A tyrosine on one strand of the target, the toxin-antitoxin system YwqK family antitoxin from Hydrogenedentes bacterium, stood out in this site: it both hydrogen-bonded to and packed against the first heavy-chain loop of the starting antibody Fv. All structures and outcomes described here were computed, not measured.

Target sequence: MAAKKSKPAPFVKYHRDGTVWAKGQTVDGAPVGYWEWFRKDGVIMRSGYFDENGAQTGEWTTYNRNGDVYKVTSVKSKPPRPKRK

Starting design: VH: DVQLQESGPSLVKPSQTLSLTCSVTGDSITNAHWSWIRKFPGNRLEYMGFVIFRRGTYYNPSLKSRISITRDTSKNQYYLDLNSVTTEDTATYYCANYPLFYWGQGTLVTVSA VL: DIVLTQSPATLSVTPGNSVSLSCRASQSVSDKLHWYQQKSHESPRLLIKYASTLESGIPSRFSGSGSGTDFTLSINSVETEDFGMYFCQQSDDVPLTFGGGTKLEIK

This is the structural model for those sequences.
């Protein structure tokens, strides 16, 4: 049985006033998957994705003070490495 | 291996809500932004909006008061509701990922009395 | 909204000849310009992403070039299966927008 990374663990970090600053999940301390960041008033300011190596990937979105989408940036994916079978 | 498939009624009466489902296989809908697009008679394409894994959405301002895009991660599906339709909403509706690299087959919805 | 203007609207070609299709954006979209083929009653088929990157499974006779506002799709030695509609699409800003299309037809 091949060694595998730990299961993703939920992660939440807070602003000084106790409101949510960031939430997502980590594997071995590295961010993975979908993540959100928030202003102190609870309005989302950014969201994005991390790959299995903790690098930014996919769509990264910024939001205005009303929580509306302001900008979407796609991170170009690298060519996939051949999968072992 | 990502496949998207639209489903829903092909005929909707004016003033009703057009409701469609996109079923996604080969990937989890938690991994991307998911879009709805429509193609009118005459081949004009219109981007309608997207949903993000959580509750975040973007709607084309031309549709903002009438459109709702939602999702159900347990079914790996996302949905389009377009309220108060008129005959001008007759189009082929597509689901797709963002930034539109994978498309469903499309479903023609006709709005007619 | 970013307007994409495609030209010509119709392009007639004899199979075996080469063609170029133009897409001009109303403002810079950097390299975030993508090309699709769409045949009657089918969904769009991605050909080129990010101006010049050929999508896996697309024949090498297709190529893309340009950046900023001026983009070109080239088809070297057109084959009979290449006839149909071609459109460009930008992903630099929301809403995503599409060109009006170029119809490639047999001469």

Binder residues are labelled HC (heavy chain) or LC (light chain), and unlabelled residues belong to the target. Numbering is sequential along each chain and follows no antibody scheme.

That tyrosine, Tyr49, hydrogen-bonded to the HC Ala32 backbone and to HC His33, which also bonded to Thr61. CDR-H2 covered Tyr34, Tyr63, Val69 and Val72, while HC Tyr98 lay against Glu59 and Val72. LC Asp31 and LC Asp92 formed salt bridges with Lys76 and Lys71, respectively. Each round was compared with the working design, the best one up to that point.

## Round 1

HC Tyr98→Phe + LC Asp92→Tyr was predicted to destabilize the complex. The first mutation took the hydroxyl off the ring lying against Glu59 and Val72, and the second removed the charge paired with Lys71. The variant could not be placed reliably on the target, so either loss may have mattered. The starting design was kept.

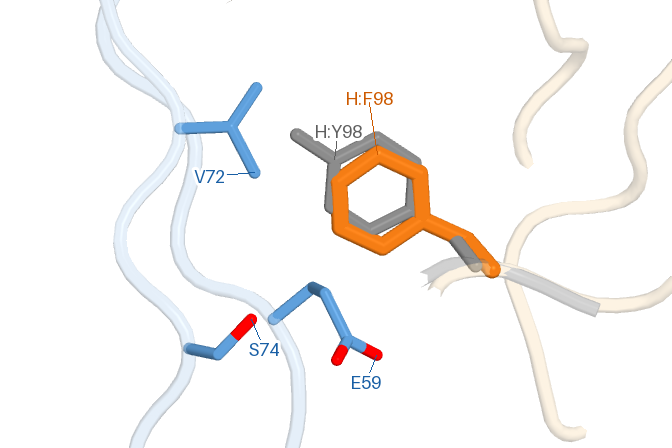
HC Tyr98→Phe near Glu59, Val72 and Ser74, with the old side chain in gray, the new one in orange and target residues in blue. In every panel, a dashed line is a polar contact in that particular model; some don't hold up in repeat predictions, and the text doesn't count them.

## Round 2

HC Phe53→Leu + LC Ser91→Val was expected to hurt binding and was dropped. HC Phe53 had rested against Tyr34, whereas LC Ser91 had only grazed Val72. The pair removed an aromatic ring and added a branched side chain to CDR-L3, but no dependable structure emerged to show the consequences.

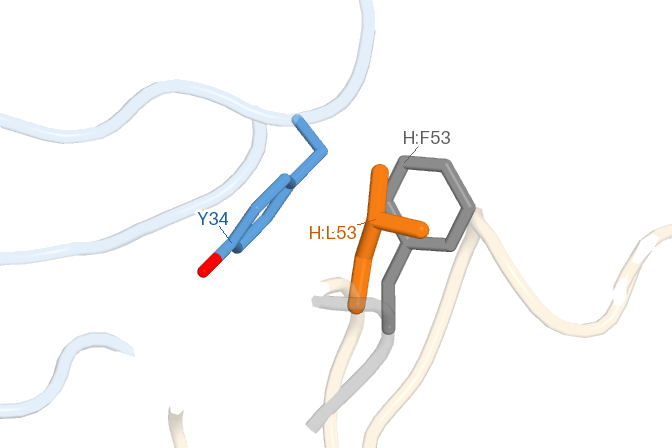
HC Phe53→Leu beside target Tyr34.

## Round 3

HC Thr30→Ile + LC Val94→Leu was predicted to stabilize the complex, and the variant became the working design. HC Thr30 had brushed Tyr34 and Tyr49, and the isoleucine brushed only Tyr49. LC Leu94 touched Val69 and Val72 as lightly as the valine had. Elsewhere, HC Phe53 came off Tyr34 and LC Asp92 lost its salt bridge to Lys71. Both mutations added nonpolar surface, but the contacts did not explain the gain.

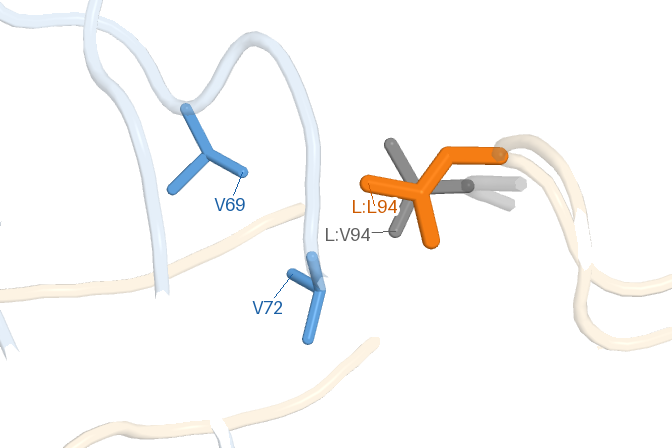
LC Val94→Leu beside target Val69 and Val72.

## Round 4

With HC Asn31→Ser + HC Arg55→Glu, the prediction was a less stable complex, and neither mutation was kept. HC Arg55 had formed a salt bridge with Glu36 and leaned on Ile44, while glutamate found no lasting contact. Placing an acid near Glu36 was the likelier cause, since HC Ser31 skimmed Tyr49 much as the asparagine had. HC Phe53 regained its contact with Tyr34, which did not compensate.

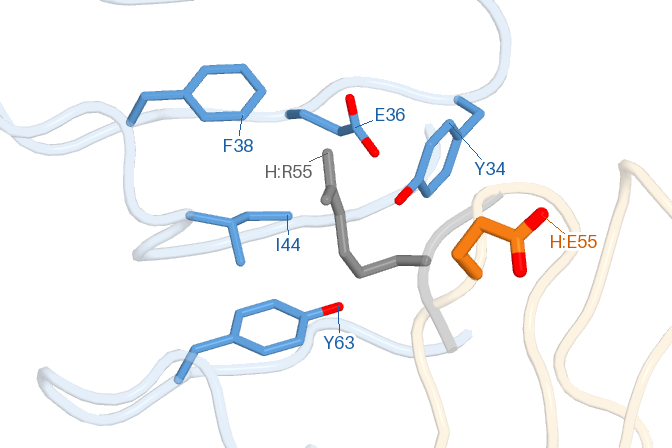
HC Arg55→Glu among target Tyr34, Glu36, Phe38, Ile44 and Tyr63.

## Round 5

HC Ile52→Leu + LC Asp92→Glu was expected to hurt binding badly, so the working design stood. HC Ile52 had sat against Tyr34, but leucine met Tyr63 instead, and HC His33 stopped packing against Tyr49. LC Glu92 turned a faint contact with Lys71 into a salt bridge and a backbone hydrogen bond, and HC Ile30 gained a backbone hydrogen bond to Tyr49. The disturbed packing around the target tyrosines may have outweighed these polar gains.

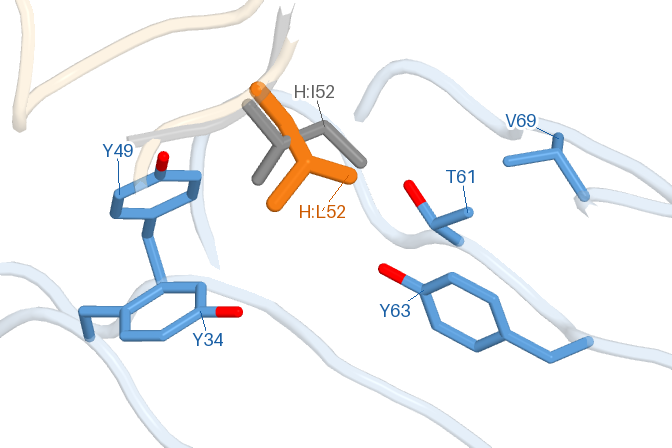
HC Ile52→Leu among target Tyr34, Tyr49, Thr61, Tyr63 and Val69.

## Round 6

HC Ile52→Val + HC Tyr98→Arg was predicted to destabilize the complex severely and was discarded. Valine shortened the side chain facing Tyr34. Arginine could in principle have paired with Glu59, but it gave up the ring that had covered Glu59 and Val72. The variant's placement was too uncertain to assign new contacts.

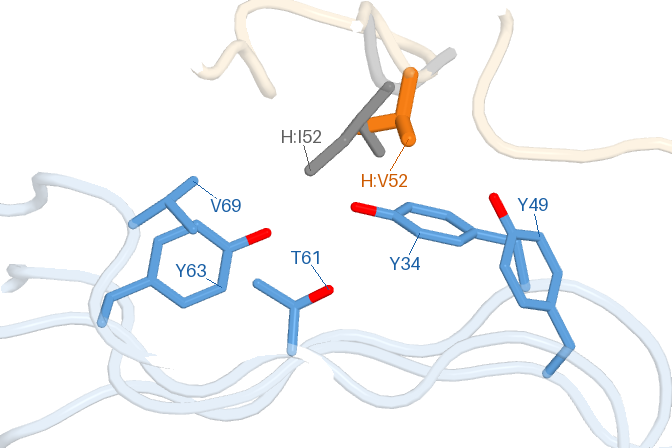
HC Ile52→Val, overlaid on the earlier design's pose, near target Tyr34, Tyr49 and Tyr63.

## Round 7

For HC Ile52→Ala + LC Leu94→Val, the expected harm to binding was large, and the pair was rejected. Alanine removed most of the side chain that had met Tyr34, while valine restored the starting residue near Val69 and Val72. No trustworthy bound arrangement was found. Because the starting design had accommodated LC Val94, the alanine seemed the stronger suspect, though it was not tested alone.

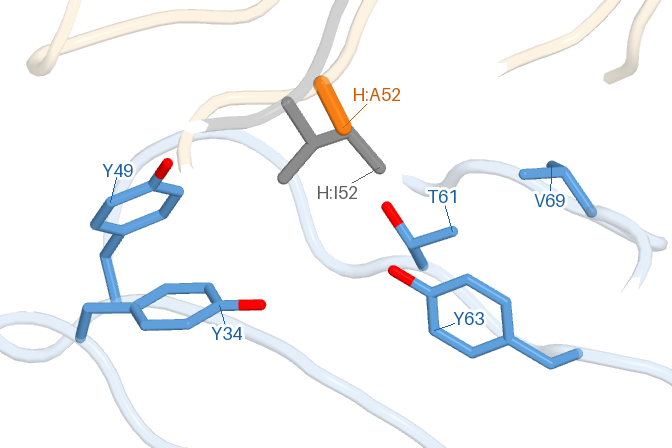
HC Ile52→Ala among target Tyr34, Tyr49, Thr61, Tyr63 and Val69.

## Round 8

HC Phe53→Pro + LC Ser52→Thr was predicted to stabilize the complex greatly, and both mutations were carried forward. HC Phe53 had held no persistent contact in the working design, and proline only grazed Tyr49. Neither residue at LC position 52 engaged the target steadily. Proline restricts the backbone and may have held CDR-H2 in a suitable shape, but the contacts neither explained the gain nor showed which mutation produced it.

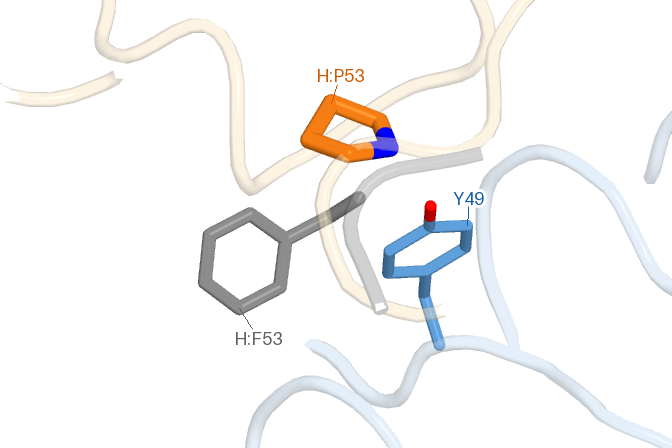
HC Phe53→Pro beside target Tyr49.

## Round 9

HC Tyr98→His + LC Leu94→Phe was expected to hurt a great deal and was set aside. Histidine offered Glu59 and Val72 a smaller, more polar ring. Phenylalanine added bulk where LC Leu94 had lightly touched Val69, Tyr70 and Val72. Without a reliable model of the complex, the new contacts were unknown.

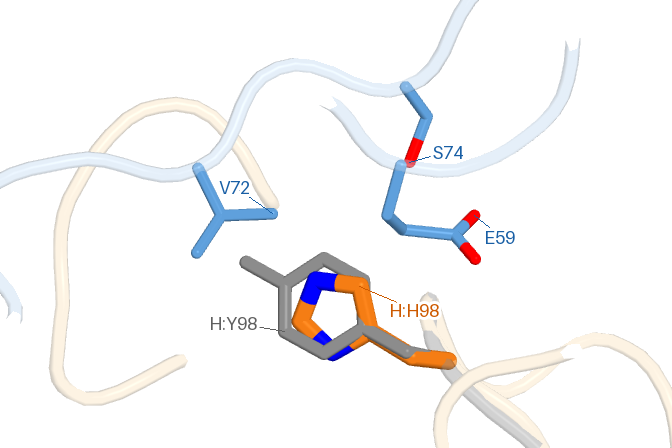
HC Tyr98→His, overlaid on the earlier design's pose, near target Glu59, Val72 and Ser74.

## Round 10

HC Arg55→Gln + HC Tyr98→Pro was predicted to destabilize the complex sharply, leaving the working design unchanged. HC Arg55 had paired with Glu36 and lain along Ile44 and Tyr63, and neutral glutamine could not replace that salt bridge. Proline removed the aromatic ring over Glu59 and Val72 and may have reshaped CDR-H3. The variant settled into no convincing position, plausibly because both sets of contacts were disrupted at once.

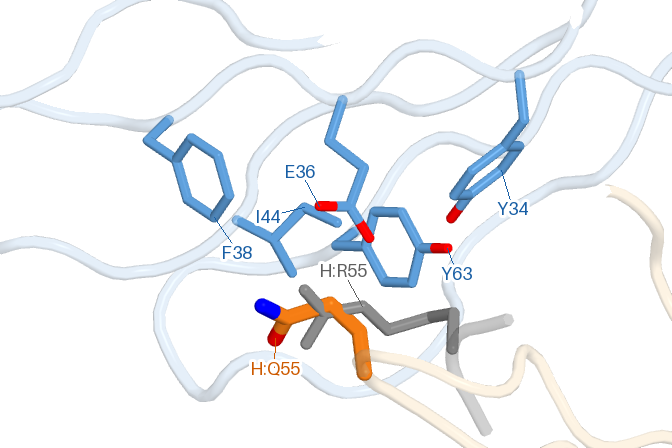
HC Arg55→Gln among target Tyr34, Glu36, Phe38, Ile44 and Tyr63.

## Round 11

HC Pro99→Ile + LC Tyr50→Leu was expected neither to help nor to hurt, and it was not adopted. HC Pro99 had only skimmed Glu59 and Ser74, whereas isoleucine packed against Ser74, and HC His33 gained a backbone hydrogen bond to Glu59. Meanwhile, leucine kept little of the contact LC Tyr50 had made with Lys76, and LC Asp31 lost its salt bridge to that lysine. The heavy-chain gains and light-chain losses appeared to cancel.

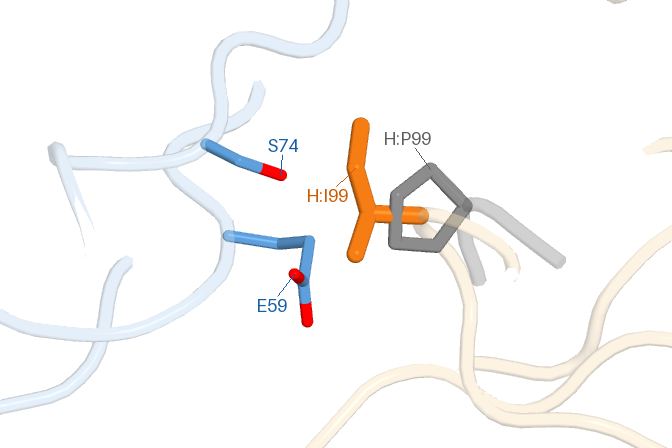
HC Pro99→Ile beside target Glu59 and Ser74.

## Round 12

HC Ala32→Ser + LC Ser91→Ala was expected to help binding, and both mutations entered the working design. HC Ser32 preserved the alanine's backbone hydrogen bond to Tyr49, an interaction that needs no particular side chain. LC Ala91 gave up the serine's slight contact with Val72. No new contact accounted for the improvement.

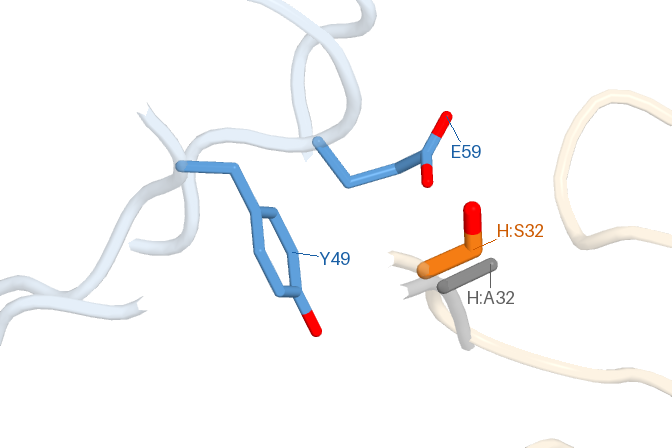
HC Ala32→Ser beside target Tyr49 and Glu59.

## Round 13

HC Ser32→Asn + HC Ile52→Val was predicted to destabilize the complex strongly and was not retained. HC Asn32 kept the backbone bond to Tyr49, and HC Val52 still met Tyr34. Around them, HC Pro53 settled against Tyr34 and Tyr49, HC Arg54 packed against Glu36, and HC Arg55 came away from Tyr63. These shifts suggested that CDR-H2 sat differently, although they did not clearly explain so large a loss.

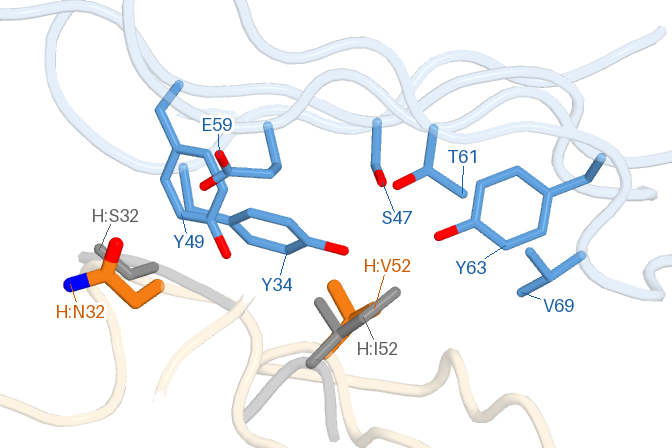
HC Ser32→Asn + HC Ile52→Val near target Tyr34, Tyr49, Glu59 and Tyr63.

## Round 14

Together, LC Thr53→Ile + LC Leu94→Phe were expected to hurt, so both were dropped. LC position 53 had no stable contact before or after. LC Phe94 pressed against Val69, Lys71 and Val72, where leucine had only brushed the valines. LC Tyr50 gained a hydrogen bond to the Ser74 backbone, but LC Asp92 lost its backbone bond to Lys71. The larger ring may have nudged CDR-L3 out of place.

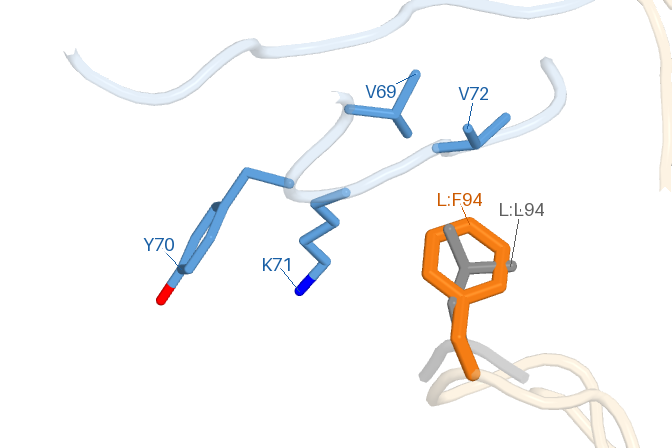
LC Leu94→Phe beside target Val69, Tyr70, Lys71 and Val72.

## Round 15

HC Ser32→Gly + HC Tyr58→Thr was predicted to destabilize the complex and was passed over. Glycine retained the backbone bond to Tyr49, and HC Thr58 grazed Val69 where the tyrosine had lacked a consistent contact. LC Asp92 regained its salt bridge with Lys71, but HC Phe50 came off Val72. That lost packing, or a looser CDR-H1 with glycine, could have been responsible.

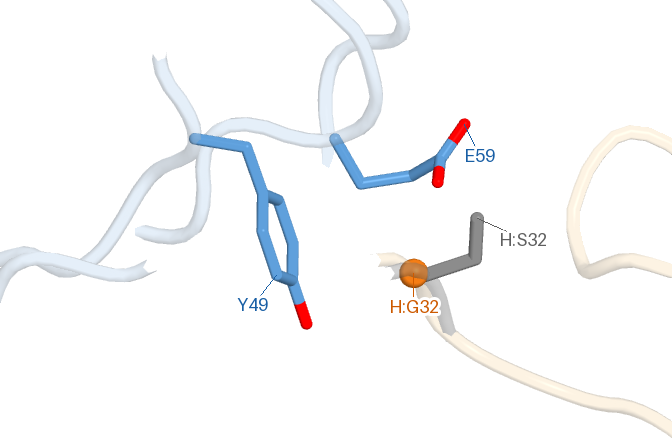
HC Ser32→Gly beside target Tyr49 and Glu59.

## Round 16

HC Arg55→Tyr + LC Ser56→Trp was expected to hurt binding, and the working design stayed. Like the arginine, HC Tyr55 lay against Ile44 and Tyr63. It added a hydrogen bond to the Gly67 backbone but could not form the salt bridge with Glu36. LC Trp56 just reached Pro80 and Pro82, where serine had made no lasting contact. As in round 4, the result suggested that the positive charge at HC position 55 mattered.

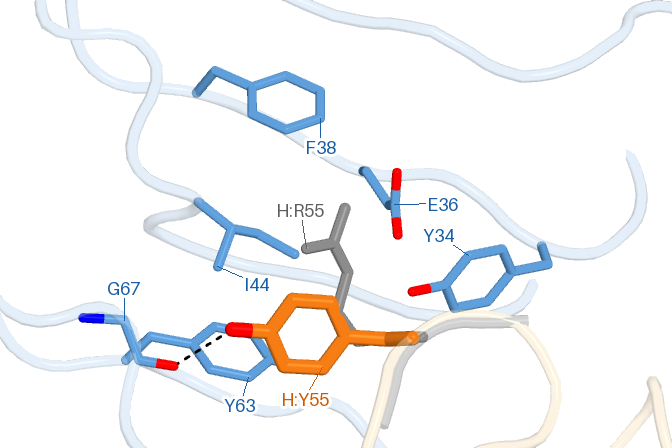
HC Arg55→Tyr near target Glu36, Ile44, Tyr63 and Gly67.

## Round 17

For HC Tyr98→Met + HC Pro99→Asp, the predicted destabilization was large, and neither mutation was kept. Methionine replaced the flat ring over Glu59 and Val72 with a flexible chain. Aspartate put a negative charge where proline had skimmed Glu59 and Ser74. Poorer packing and repulsion by Glu59 were both plausible, but the variant could not be positioned well enough to check.

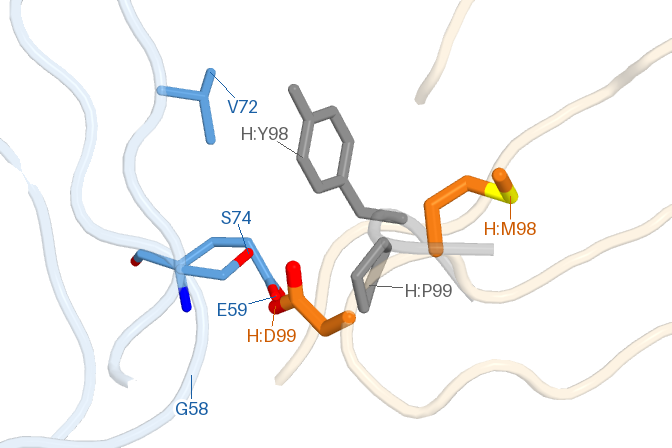
HC Tyr98→Met + HC Pro99→Asp, overlaid on the earlier design's pose, near target Gly58, Glu59, Val72 and Ser74.

## The final design

The best design came from round 12 and carried HC Thr30→Ile + HC Ala32→Ser + HC Phe53→Pro + LC Ser52→Thr + LC Ser91→Ala + LC Val94→Leu. It was predicted to form a far more stable complex than the starting design, and its interface was modelled with confidence.

Final design: VH: DVQLQESGPSLVKPSQTLSLTCSVTGDSIINSHWSWIRKFPGNRLEYMGFVIPRRGTYYNPSLKSRISITRDTSKNQYYLDLNSVTTEDTATYYCANYPLFYWGQGTLVTVSA VL: DIVLTQSPATLSVTPGNSVSLSCRASQSVSDKLHWYQQKSHESPRLLIKYATTLESGIPSRFSGSGSGTDFTLSINSVETEDFGMYFCQQADDLPLTFGGGTKLEIK

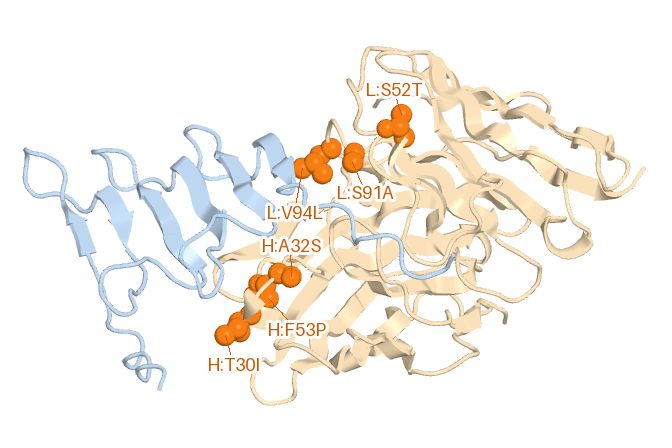
The whole final complex, with the target in pale blue, the binder in pale orange and side chains that differ from the start as orange spheres.

## What the predictions favored

The heavy chain carried most of the modelled interface. HC His33 hydrogen-bonded to Tyr49 and Thr61 and lay against Glu59, while HC Phe50 covered Val69 and Val72 and HC Arg54 rested on Tyr34. None of these was mutated, so alternatives remained untested. Beside them, the predictions favored serine or alanine at HC position 32, whose backbone bonded to Tyr49.

They also favored isoleucine at HC position 52 against Tyr34, tyrosine at HC position 98 over Glu59 and Val72, and arginine at HC position 55, which both paired with Glu36 and packed along Ile44 and Tyr63. Every variant that replaced one of these fared worse, even with a similar side chain, although each carried a second mutation.

On the light chain, the acidic LC Asp31 and aromatic LC Tyr50 held Lys76. LC Asp92 made a backbone hydrogen bond to Lys71, and variants that gained a salt bridge there still fared worse. LC Lys32 remained close to Lys71, a possible repulsion that no round tested.

The predicted gains came from paired mutations at side chains with little direct contact, the largest from the pair that included HC Pro53. Overall, the predictions favored adjusting such positions while avoiding a reshaped HC Ile52, the loss of HC Tyr98, a neutral or acidic HC position 55, or a bulky ring at LC position 94.